# Antibody Fv variants against a Thermomonas MoaD/ThiS family protein

A loop phenylalanine was the only aromatic residue at the modelled binding site on the target, a MoaD/ThiS family protein from Thermomonas. The site also included a threonine-rich loop and a proline-proline-valine stretch near the C terminus. All structures and effects on binding described here were computed, and none was measured in an experiment.

Target sequence: MNITLQLFGRFRDFADAPELHLELPGVTTTAEFRAGFEAWARAHWPDAAIALLQASAIATDTTLLHPRTPLPADGRLALLPPVSGG

Starting Fv: VH: EVQLVESGGGLVQPGGSLRLSCAASGFDIEIFVMHWVRQAPGKGLEWVASIMPIWDETSYADSVKGRFTISADTSKNTAYLQMNSLRAEDTAVYYCARGKRRYEDDDDGGLVFDYWGQGTLVTVSS VL: DIQMTQSPSSLSASVGDRVTITCRASQSISDYLAWYQQKPGKAPKLLIYSASSLQSGVPSRFSGSRSGTDFTLTISSLQPEDFATYYCQQYKSGTTFGQGTKVEIK

Co-folded model of the target and the binder:
Amino acid sequence: MNITLQLFGRFRDFADAPELHLELPGVTTTAEFRAGFEAWARAHWPDAAIALLQASAIATDTTLLHPRTPLPADGRLALLPPVSGG
Amino acid sequence: EVQLVESGGGLVQPGGSLRLSCAASGFDIEIFVMHWVRQAPGKGLEWVASIMPIWDETSYADSVKGRFTISADTSKNTAYLQMNSLRAEDTAVYYCARGKRRYEDDDDGGLVFDYWGQGTLVTVSS
Amino acid sequence: DIQMTQSPSSLSASVGDRVTITCRASQSISDYLAWYQQKPGKAPKLLIYSASSLQSGVPSRFSGSRSGTDFTLTISSLQPEDFATYYCQQYKSGTTFGQGTKVEIK
């Protein structure tokens, strides 16, 4: 599945662009996406980013995605970190 | 479509309390920064309070800190402003607003108000 | 606190005029500035964010620009529906609004 992942907050520090484009084969639910993306992130991002990822929400432009929720058909997701120091 | 509807305004005596509601539709308030912004009659805009419900993160203007409490009930998709110890200078139209998401270095951006409700009038008078 | 000073406080203009409204920040705010339009009895409406980015659904006659700490909202050809009060907003550190500029029919 082709994913366009919009990055927010500190995640912008780990990428050259505000969006990541990922191919995650066999991924259909938000839980599967999170597992596949975490594996990708462990290979590409520092350990501090992994901790942030584990504390972050997966959403669309309007809707929080729960673990068993199917991914949107357009593959457009947002990675929302918690507010630092807040 | 995105819609915000405020309610709960009215006439109240100084020292009194009111609770304002902001019912949202077309999006999940849980993943947006929600705001209250007020406008005294014939005056400009003043930010009052913000909440990011998913993180339970709140902030307040100094003029209302300790007297007002912003909260959210995500199961009802509704934000609230509990206003206590009201003063004459709190008289205003109170707007609910949604924070716009952006790619800036700030968190999720949150402080640009892309959708507003119609407002609800609070009058604090003896 | 970051203070936002709008000028002019009010202006009179005719349909078709080019209108320019200025906001000055008391310190650097980068591009963290928004413009809002408010008509009498209505909620504000977002026009411009990030100093120069046009909000979806806003007519292209509206534009924003920045020079240092001076920010400008321009209406290239004023329309009857543009008679309103305009506010700038900084969102670099907390958030504060300018005092508003009322655009009236001449």

Residues were numbered sequentially along each chain, not by an antibody scheme. Binder residues carry the label heavy or light, and all others belong to the target. A script chose the mutations, and each variant was built on and compared with the template, the best design up to that point.

1. Heavy F27R replaced an aromatic ring in CDR-H1 with a long, positively charged side chain. The starting design could not be placed reliably on the target, so the phenylalanine's contacts were unknown. The variant ranked worse and was dropped. Its placement was also uncertain, leaving no structural explanation.

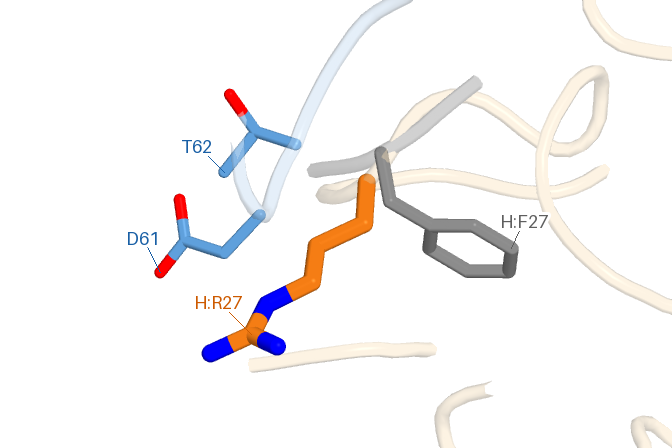
Heavy F27R near target D61 and T62, with the old side chain in gray, the new one in orange and target residues in blue. Each close-up shows one of several predicted models, with close polar atoms joined by dashes; some don't hold up in repeat predictions, and the text doesn't count them.

2. Heavy W55F put a smaller ring in CDR-H2, where the tryptophan likewise had no assignable contacts. The modelled interface improved, and this variant became the template. It adopted a defined pose, with heavy F55 against target P81 and P82. Aromatic rings often stack well on prolines, but that did not explain why phenylalanine outranked tryptophan here.

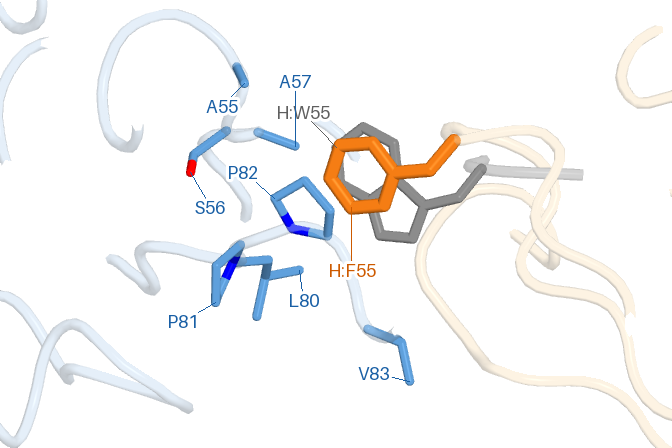
Heavy W55F beside target A55 to A57 and L80 to V83.

3. Heavy D108Y replaced a CDR-H3 aspartate that had no consistent contact with the target. The result was a predicted gain, and the mutation was carried forward. The tyrosine packed against target F8 and P81 and hydrogen-bonded to the P81 backbone. Its ring probably covered nonpolar surface that suited a short, charged side chain poorly.

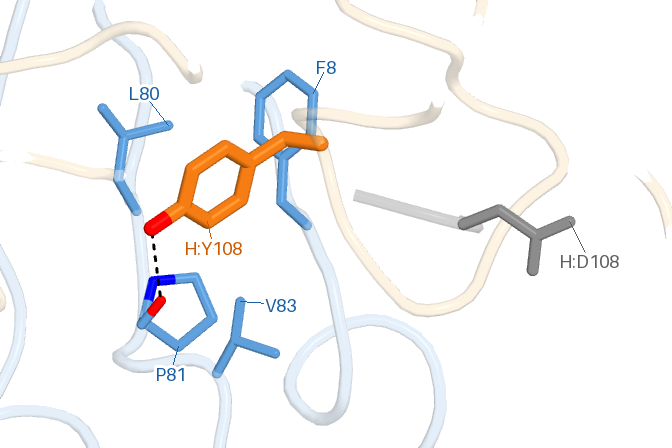
Heavy D108Y with target F8, L80, P81 and V83.

4. Heavy R101I changed a CDR-H3 arginine that lay against target F8 and L80 and hydrogen-bonded to the backbone of T60 and D61. The variant scored far below the template and was discarded. No reliable pose remained. Isoleucine offered nonpolar bulk but neither the reach nor the hydrogen-bond donors of arginine, a likely cause of the loss.

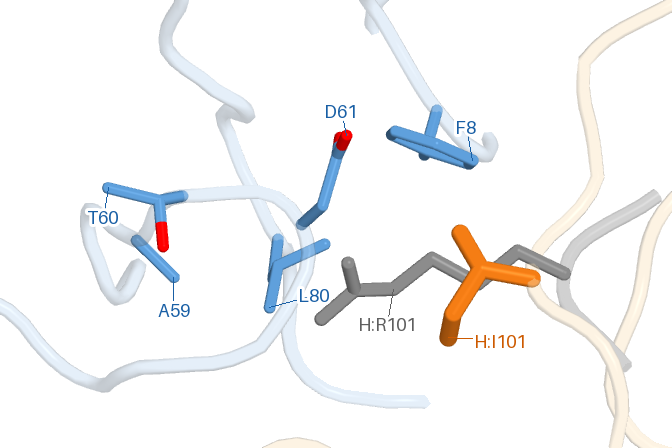
Heavy R101I with target F8, T60, D61 and L80.

5. Heavy F32L removed a CDR-H1 ring that rested on target T62. By the model, this variant was less likely to bind, and the template stood. Leucine made no lasting target contact, and packing was also lost between heavy D28 and target T63 and between heavy I31 and target L80. The ring may therefore have helped position its neighbors.

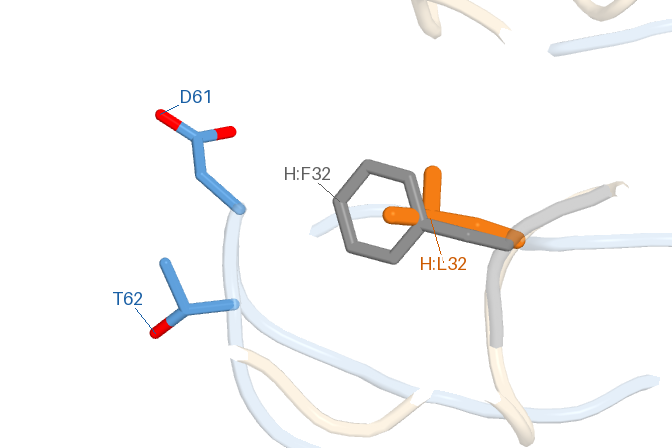
Heavy F32L next to target D61 and T62.

6. Heavy E30V and heavy E57L exchanged two glutamates for nonpolar residues. The first, in CDR-H1, packed against target L64; the second, in CDR-H2, lay on P82 and V83 and hydrogen-bonded to the V83 backbone. The pair ranked worse and was not kept. Heavy V30 still met L64, but heavy L57 only grazed V83, and heavy F55 lost a contact with L80. The missing hydrogen bond was a plausible cause, though neither mutation was tested alone.

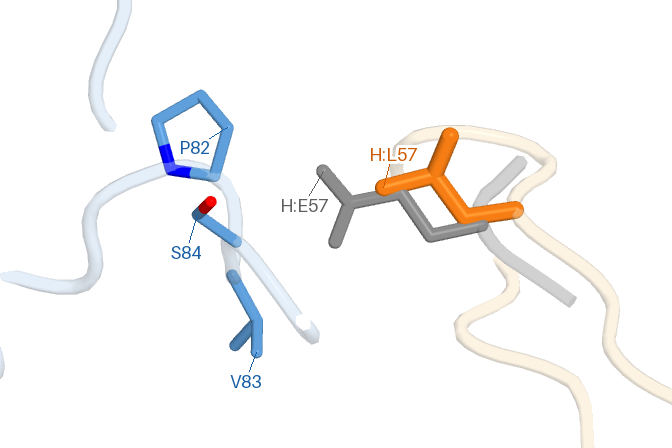
Heavy E57L alongside target P82, V83 and S84.

7. Heavy D28Q was combined with heavy F55W, a return to the starting tryptophan. In CDR-H1, the aspartate shared a backbone-to-backbone hydrogen bond with target T62, packed against T63 and bonded to the L64 backbone. The phenylalanine covered L80, P81 and P82. This variant scored above the template and replaced it. Glutamine preserved the aspartate's contacts, while tryptophan spread over S56, A57, P81, P82 and V83 and hydrogen-bonded to the P81 backbone. Elsewhere, heavy E57 shifted its hydrogen bond from the backbone of V83 to that of G85, the heavy D105 backbone gained one to R12, and heavy R101 lost its bond to D61. The larger ring and its NH donor may have helped, but tryptophan had ranked below phenylalanine in variant 2. Either its value depended on the surroundings, which now included heavy Y108, or the glutamine supplied the gain.

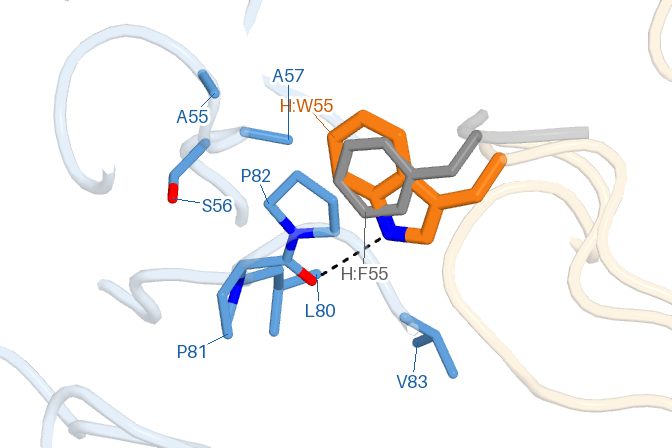
Heavy F55W among target S56, A57 and L80 to V83.

8. Heavy F32H and heavy E57I altered a ring that now only brushed target D61 and T62, and a glutamate that packed against V83 and bonded to the G85 backbone. The modelled interface deteriorated sharply, and both mutations were dropped. The Fv could no longer be placed with confidence. Isoleucine's inability to form the glutamate's hydrogen bond could have contributed, as could the greater polarity of histidine.

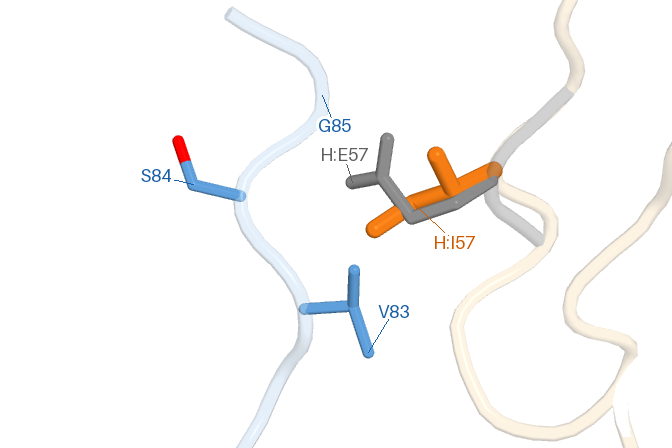
Heavy E57I with target V83, S84 and G85.

9. Heavy F32K and heavy R102F changed two residues at the fringe of the interface, the first lightly touching target D61 and T62 and the second, in CDR-H3, just reaching F8. A large predicted loss followed, so the template was retained. The variant had no dependable pose. Such faint contacts did not explain the size of the loss, although either residue might have supported the shape of its loop.

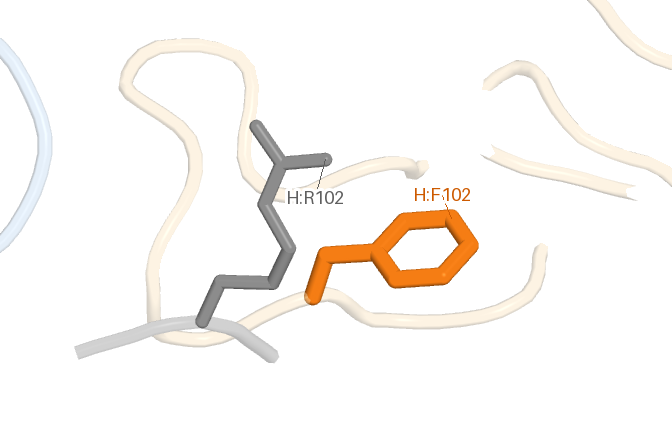
Heavy R102F, with no target residue close enough to be drawn.

10. Heavy I54T came with heavy Y103R. The CDR-H2 isoleucine packed against target L64, while the CDR-H3 tyrosine lay on Q6 and F8 and hydrogen-bonded to R12 through its own backbone. The variant ranked far worse and was set aside. Its binding mode was unresolved. Reduced nonpolar contact with L64 or an added charge near F8 could have been responsible, but the two effects could not be separated.

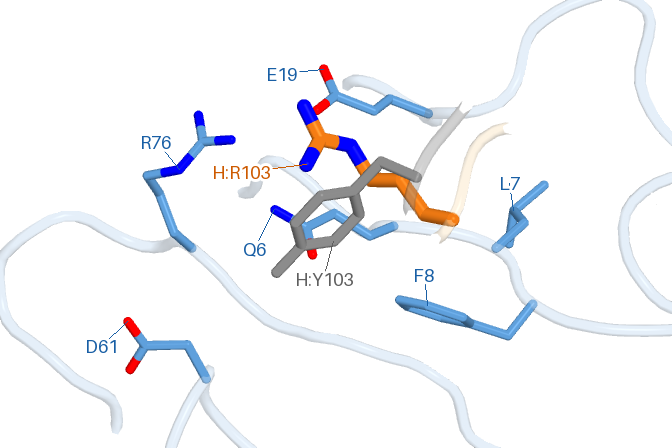
Heavy Y103R with target Q6, L7, F8, E19, D61 and R76.

11. Heavy I31T and heavy Y103V shortened two side chains. The CDR-H1 isoleucine nestled among target A59, T62, T63, L64 and L80, and the tyrosine still contacted Q6, F8 and R12. The model rated this variant much less likely to bind, and it was not carried forward. No convincing pose emerged. A smaller, polar threonine may have fitted the isoleucine's niche poorly, though the valine could also have been at fault.

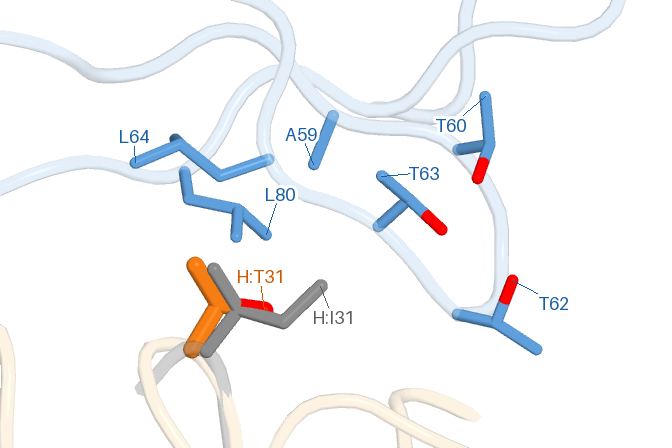
Heavy I31T amid target A59, T60, T62, T63, L64 and L80.

12. Heavy F32Y and heavy E57D added a hydroxyl to the ring that skimmed target D61 and T62, and shortened the acid that reached V83 and the G85 backbone. Together they scored far below the template, which stayed in place. The model gave no trustworthy pose. Aspartate may have been too short for the hydrogen bond, or the hydroxyl may have lacked room; preserving charge and aromatic character was not enough.

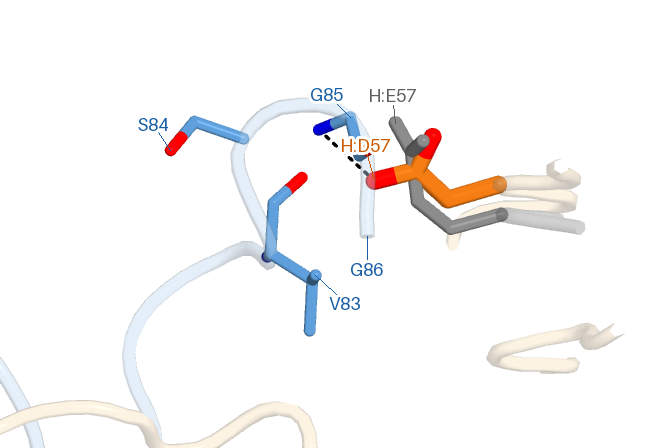
Heavy E57D beside target V83 to G86.

13. Heavy I54L and heavy Y103T replaced the isoleucine resting on target L64 and the tyrosine contacting Q6, F8 and R12. The variant ranked better, and both mutations entered the template. Leucine made only glancing contact with A57 and L64. Threonine packed against F8 and P18 and kept the bond from its backbone to R12, whereas heavy D105 lost its own. A ring was thus dispensable at heavy 103 in this setting, but the contacts did not clearly explain the gain or show which mutation produced it.

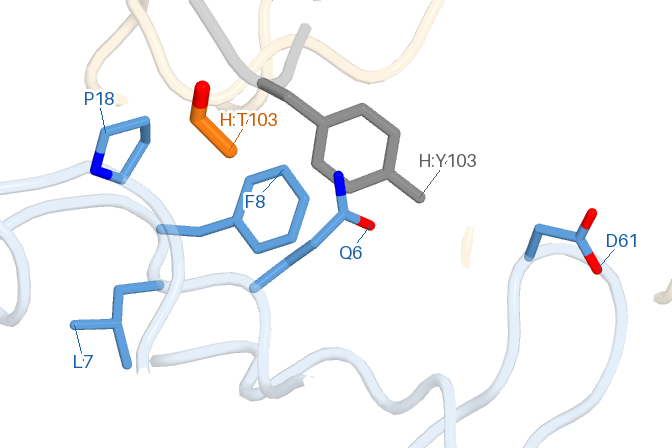
Heavy Y103T with target Q6, L7, F8, P18 and D61.

14. Heavy F27Y added a hydroxyl to a CDR-H1 ring that sat against target T62. The modelled interface deteriorated markedly, and phenylalanine was retained. Tyrosine still packed against T62, but heavy E57, in another loop, lost its hydrogen bond to the G85 backbone. Accommodating the hydroxyl may have shifted the Fv, although the local contacts offered no explanation.

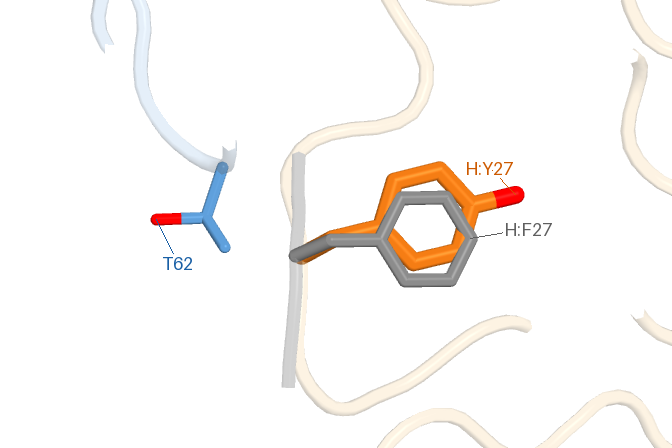
Heavy F27Y next to target T62.

15. Heavy R101N put a short, neutral amide in place of the arginine that lay against target F8 and hydrogen-bonded to the T60 backbone. The predicted loss was large, and the template was unchanged. As with isoleucine in variant 4, no reliable pose was found. Since neither a polar nor a nonpolar replacement served, the position probably depended on arginine's combination of length and a charged, hydrogen-bonding tip.

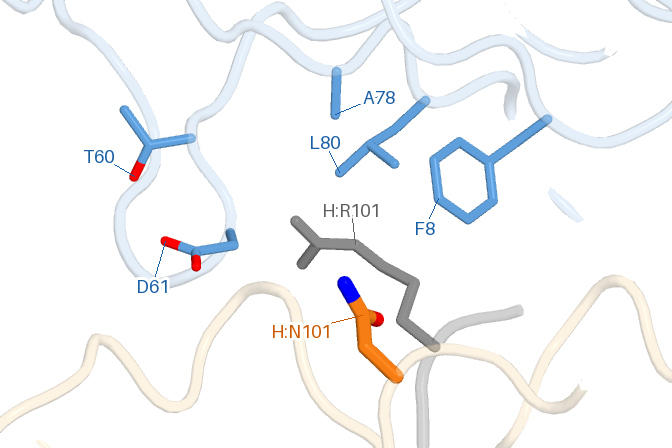
Heavy R101N with target F8, T60, D61, A78 and L80.

The best design overall was variant 13, which differed from the start by heavy D28Q, I54L, Y103T and D108Y, with heavy W55 restored. It ranked far better than the starting Fv, and its interface was predicted with moderate confidence.

Final Fv: VH: EVQLVESGGGLVQPGGSLRLSCAASGFQIEIFVMHWVRQAPGKGLEWVASIMPLWDETSYADSVKGRFTISADTSKNTAYLQMNSLRAEDTAVYYCARGKRRTEDDDYGGLVFDYWGQGTLVTVSS VL: DIQMTQSPSSLSASVGDRVTITCRASQSISDYLAWYQQKPGKAPKLLIYSASSLQSGVPSRFSGSRSGTDFTLTISSLQPEDFATYYCQQYKSGTTFGQGTKVEIK

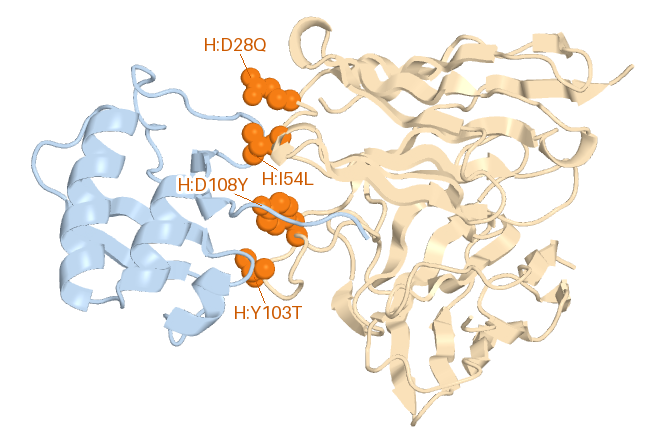
The whole final complex, with the target in pale blue, the binder in pale orange and side chains that differ from the start as orange spheres.

The predictions favored a binder whose heavy chain covered nonpolar patches while hydrogen-bonding to the target's loop backbones. Around target F8, the clearest preferences, each supported by single mutations, were a tyrosine at heavy 108 that also reached the P81 backbone and an arginine at heavy 101 that reached the T60 backbone. A small threonine served at heavy 103 when paired with leucine at heavy 54.

Along target P81 to G85, the favored arrangement was an aromatic ring at heavy 55, finally tryptophan, and a glutamate at heavy 57 long enough to bond to the backbone. Heavy M52 also touched V83 but was never varied. Against target T62 to L64, the best design used phenylalanine at heavy 27, a hydrogen-bonding glutamine at heavy 28 and a nonpolar isoleucine at heavy 31.

The predictions argued against shortening heavy R101, adding a hydroxyl or positive charge at heavy 27, or replacing heavy F32, despite its scant target contact. Variants with leucine, isoleucine or aspartate at heavy 57, threonine at heavy 31 or 54, or arginine or valine at heavy 103 were also disfavored, although that evidence came only from paired mutations.